Interviewer: This site mixes exposed nonpolar side chains with charged ones, so a binder has to displace water without leaving buried charges unpaired. The target is large ribosomal subunit protein mL53 from Decapoda, and the binder is a nanobody, numbered sequentially.

Target: MALPFLYHGAITRSAGIFSALAKQCSLLSLKPVKKIEFTFDPFAENAVVVRNALDYFHQGKVRDTNPNCVVKTTIVNDRSESTILVKLVDDKKILFKANNLSTLDILVQYNHLVSSKAKAEESADIAKPKLTKSQKKR

Starting binder: QVQLVESGGGLVQAGGSLRLSCAASGSTLRIYDMGWYRQAPGKQRDFLAVIMPRELPFYADSVKGRFTISRDNAKNTAYLQMNSLKVEDTAVYYCAAKFTYSDTGAYWGQGTQVTVSS

Designer: Every structure and outcome here is a model prediction, and experiments might show something different.

Interviewer: What does D33T do in CDR1?

Designer: Asp33 has no contacts to compare, since the starting binder cannot be placed reliably. The mutant comes out ahead in the prediction and is kept. Thr33 rests against target Phe43, whose ring probably prefers an uncharged neighbour.

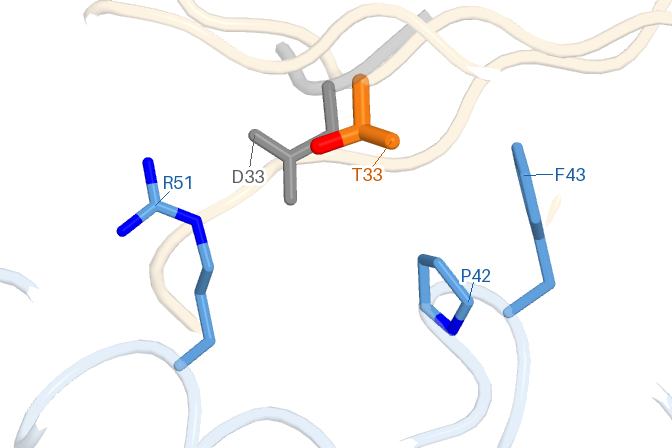
D33T with target Pro42, Phe43 and Arg51, showing the old side chain in gray, the new in orange and the target in blue. These views use one predicted model apiece and draw its polar contacts as dashes; the discussion ignores those that don't recur across predictions.

Interviewer: And E55D with D103Q?

Designer: In CDR2, Glu55 touches target Leu54 and sits near the like charge of target Asp55, while CDR3's Asp103 meets target Glu45 and Val48. Predicted binding is reduced, so neither is kept. Binder Asp55 has no stable contact, Gln103 only grazes its partners, and binder Pro53 loses a backbone hydrogen bond to target Arg51. These losses may outweigh contacts gained elsewhere.

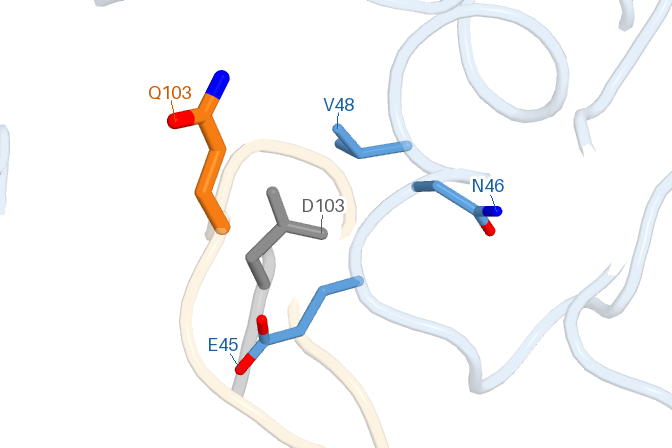
D103Q with target Glu45, Asn46 and Val48.

Interviewer: What about K98I in CDR3?

Designer: Lys98 lies against target Phe43. The modelled interaction gets stronger, making this the best design so far. Ile98 touches both Phe43 and target Arg51, and other contacts rearrange. A nonpolar side chain plausibly suits the ring while removing a positive charge near the arginine.

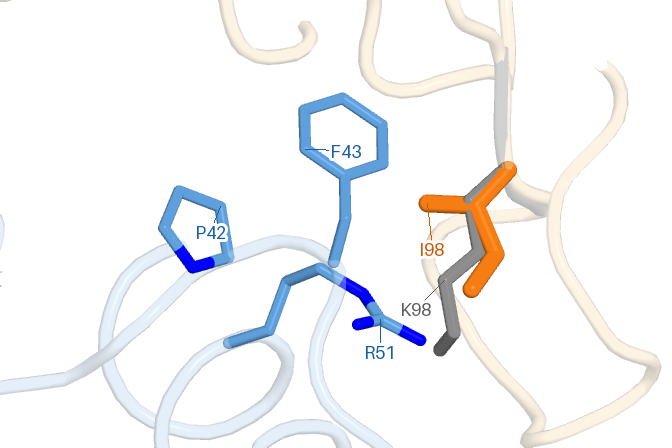
K98I with target Pro42, Phe43 and Arg51, the old binder overlaid on the new pose.

Interviewer: How do A96S and S102Q fare, also in CDR3?

Designer: Ala96 touches target Phe43, and Ser102 has a backbone hydrogen bond to target Arg51. The predicted loss is large, and both are dropped. The binder has no reliable placement. A hydroxyl beside Phe43 may be costly, but either substitution could be responsible.

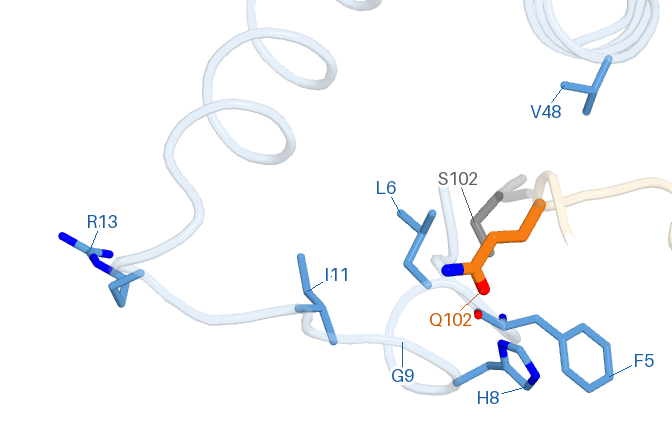
S102Q with target residues including Ile11, Arg13 and Val48.

Interviewer: L56S with F99D?

Designer: CDR2's Leu56 leans on target His58, and CDR3's Phe99 shares a backbone hydrogen bond with target Arg51. This mutant falls far behind in the prediction and is discarded. Its pose is uncertain, perhaps because two hydrophobic side chains become small and polar.

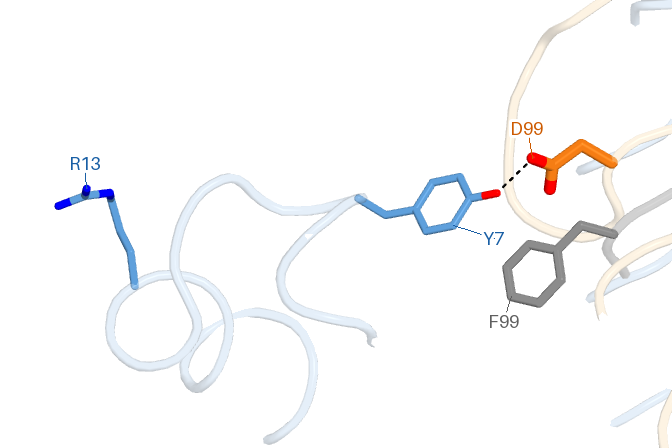
F99D with target Tyr7 and Arg13.

Interviewer: What happens with G35I and S102Y?

Designer: Gly35 in CDR1 grazes target Phe43, and Ser102 has its backbone bond to target Arg51. Predicted binding is greatly reduced, so neither stays. No dependable pose emerges. Added bulk at either position could obstruct the approach.

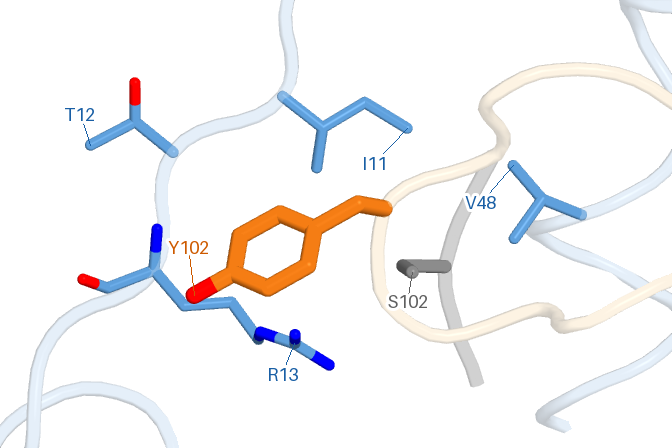
S102Y overlaid on the earlier pose, with target Ile11, Thr12, Arg13 and Val48.

Interviewer: And T33I with R54Q?

Designer: Thr33 now touches target Arg51, while CDR2's Arg54 forms a salt bridge with target Asp55 and contacts target Gln59. The modelled interaction gets much weaker, and the pair is dropped. The binder cannot be placed with confidence. Losing the charge pair is a plausible cause, though T33I may contribute.

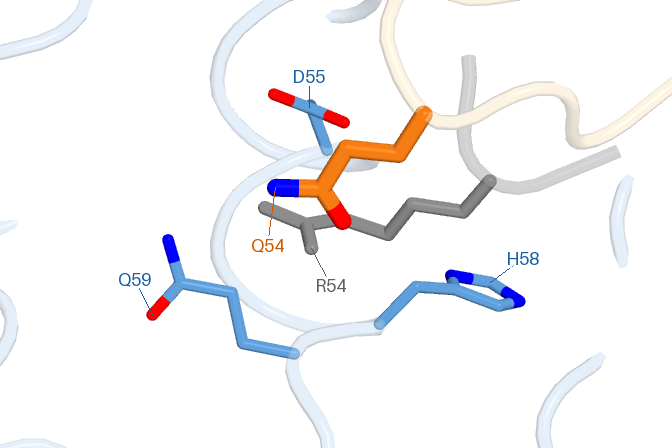
R54Q with target Asp55, His58 and Gln59.

Interviewer: What about M34A together with E55D?

Designer: Met34 in CDR1 brushes target Phe43, and Glu55 now has no stable contact. There is a predicted gain, and both carry forward. Neither new side chain adds a contact, but the pose shifts: binder Thr33, Tyr37 and Met52 reach target Phe43, Asn77 and Phe40 respectively, while other contacts lapse. The benefit may be indirect.

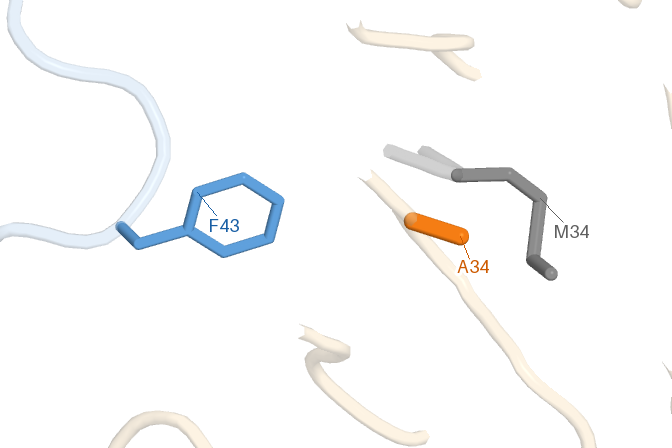
M34A with target Phe43.

Interviewer: How about M52F and D103E?

Designer: Met52 in CDR2 touches target Phe40 and Arg51, while Asp103 now lacks a steady partner. Predicted binding is improved, and both are kept. Phe52 spans target Phe40, Pro42, Arg51, Leu54 and Ile75, and Glu103 makes a backbone hydrogen bond to that arginine. The broad ring probably covers this largely nonpolar patch better, although either substitution could supply the gain.

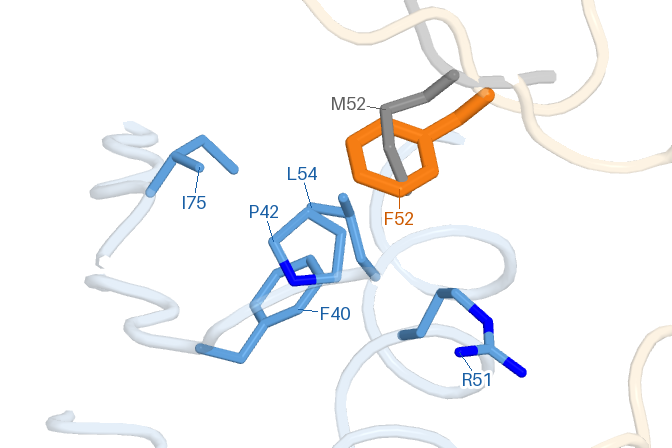
M52F with target Phe40, Pro42, Arg51, Leu54 and Ile75.

Interviewer: What does R54K do?

Designer: Arg54 still pairs with target Asp55 and touches target Gln59. The result is a large predicted loss, so arginine stays. Lys54 holds no stable contact despite its matching charge. That suggests the position needs arginine's reach or its flat guanidinium group, which can offer a carboxylate paired hydrogen bonds.

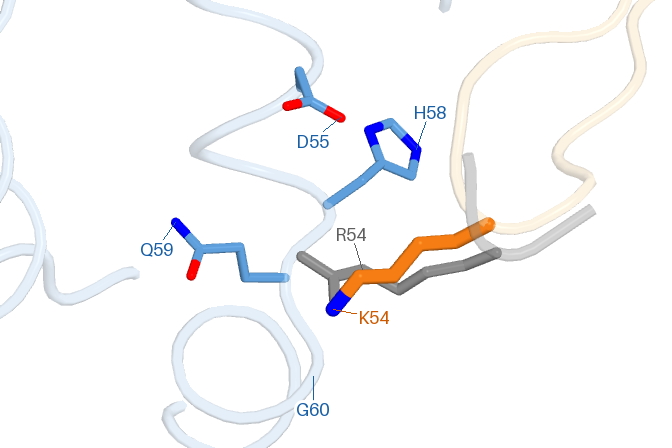
R54K with target Asp55, His58, Gln59 and Gly60.

Interviewer: And Y32N with F58V?

Designer: CDR1's Tyr32 hydrogen-bonds to target Asn52, and CDR2's Phe58 touches target Thr73. The mutant comes out ahead in the prediction and becomes the best design so far. Asn32 gives up the bond, but Val58 meets target Thr73 and Ile75, and binder Phe52 and Arg54 extend their contacts. The smaller valine may let CDR2 settle closer, though its effect is not isolated.

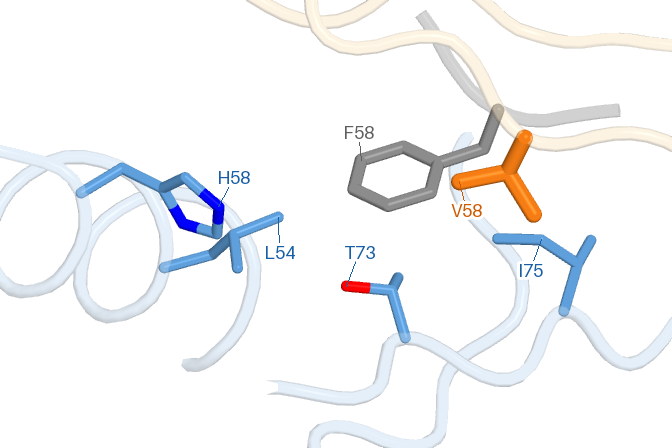
F58V with target Leu54, His58, Thr73 and Ile75.

Interviewer: G35W with R54Y?

Designer: Gly35 lightly touches target Phe43, while Arg54 engages target Asp55, His58 and Gln59. Predicted binding is sharply reduced, and both are rejected. There is no trustworthy pose. Tyrosine cannot form the salt bridge, and tryptophan may crowd Phe43.

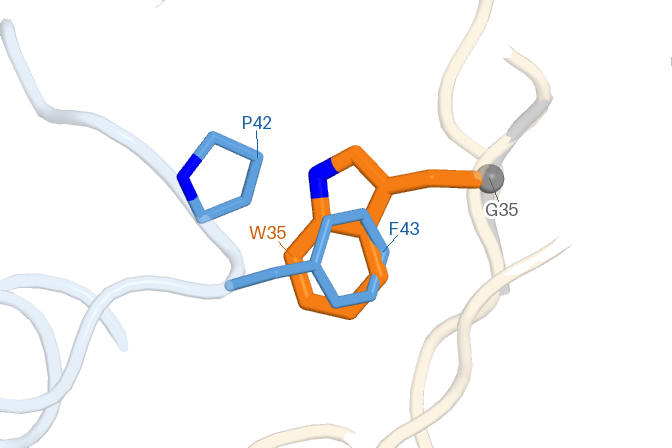
G35W overlaid on the earlier pose, with target Pro42 and Phe43.

Interviewer: What comes of P53Y and I98D?

Designer: Pro53 in CDR2 rests on target Asp55, and Ile98 on target Phe43 and Arg51. The modelled interaction gets far weaker, so neither is kept. Tyr53 only skims Asp55, while Asp98 forms a salt bridge with Arg51 and still touches Phe43. The bridge may not repay placing a charge against that ring, and removing proline may loosen CDR2.

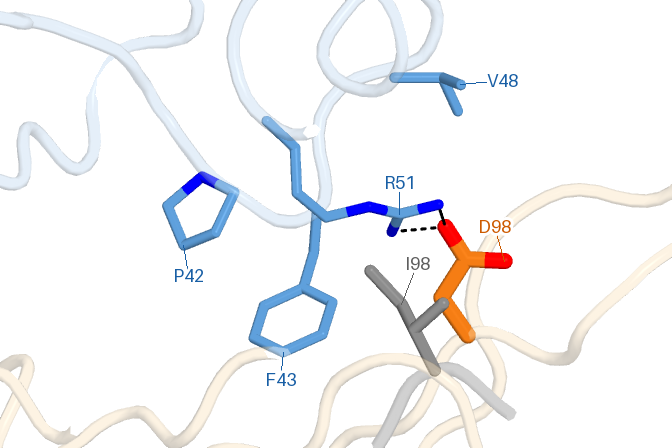
I98D with target Pro42, Phe43, Val48 and Arg51.

Interviewer: How do F52I and V58L compare?

Designer: Phe52 covers the patch around target Phe40 and Leu54, and Val58 touches target Thr73 and Ile75. The pair lands far behind in the prediction and is dropped. Ile52 retains only Leu54, and Leu58 only Thr73. Both remain hydrophobic, so shape probably matters here.

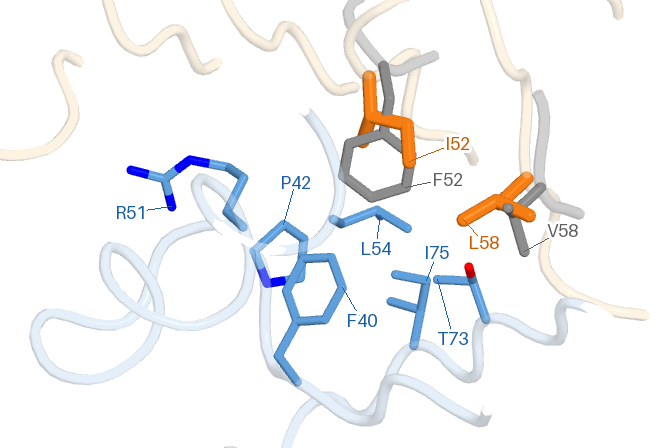
F52I and V58L with target Phe40, Pro42, Arg51, Leu54, Thr73 and Ile75.

Interviewer: What about R30S in CDR1?

Designer: Arg30 has no lasting contact with the target. Predicted binding is essentially unchanged, and the substitution is not adopted. Ser30 makes none either, so the position probably lies outside the interface.

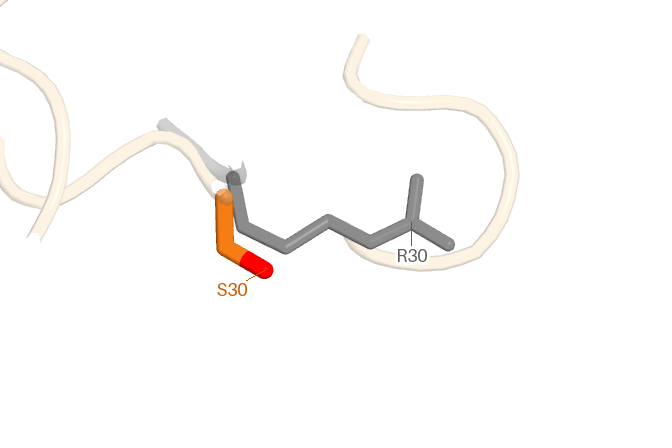
R30S, with no target residue near enough to draw.

Interviewer: And S102N with G105R in CDR3?

Designer: Neither Ser102 nor Gly105 has a steady partner at this stage. The mutant brings a predicted gain and is kept. Asn102 merely brushes target Val48, and Arg105 has no stable contact. However, binder Tyr101 gains packing and a backbone hydrogen bond with target Asn52, and Glu103 regains its backbone bond to target Arg51. Some CDR2 contacts lapse, but CDR3 may be better seated.

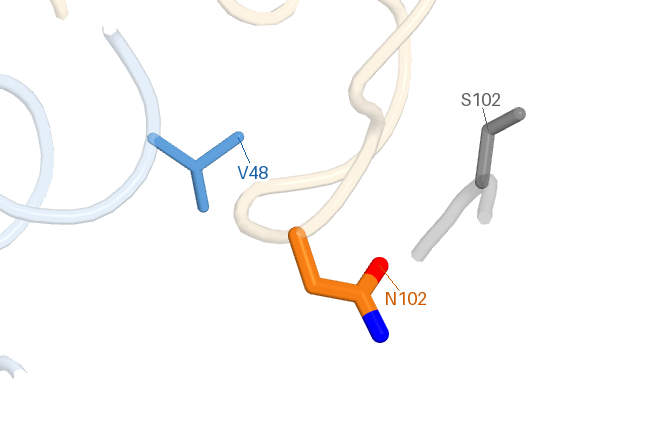
S102N with target Val48, the old binder overlaid on the new pose.

Interviewer: Which design is best overall?

Designer: That last mutant, which is far ahead of the start in the prediction and has a confidently modelled interface. It carries Y32N, D33T, M34A, M52F, E55D, F58V, K98I, S102N, D103E and G105R.

Final binder: QVQLVESGGGLVQAGGSLRLSCAASGSTLRINTAGWYRQAPGKQRDFLAVIFPRDLPVYADSVKGRFTISRDNAKNTAYLQMNSLKVEDTAVYYCAAIFTYNETRAYWGQGTQVTVSS

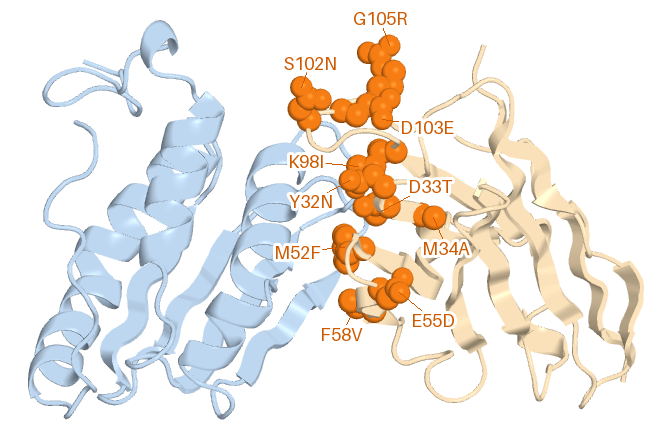
The final complex, with the target pale blue, the binder pale orange and the changed side chains as orange spheres.

Interviewer: So what does this target want from a binder?

Designer: The predictions favor small, uncharged binder residues around target Phe43, such as Thr33, Gly35 and Ala96, with nonpolar Ile98 against target Arg51. In CDR2, they favor aromatic Phe52 across the nonpolar patch, compact Val58 at target Thr73 and Ile75, Leu56 beside target His58, and Arg54 paired with target Asp55. Binder Tyr101 and Glu103 add backbone hydrogen bonds.

They disfavor replacing binder Arg54, even with lysine. Less certainly, because the substitutions come in pairs, they argue against bulk at binder position 35, polar residues at 56 or 96, aspartate at 98 and losing the ring at 52.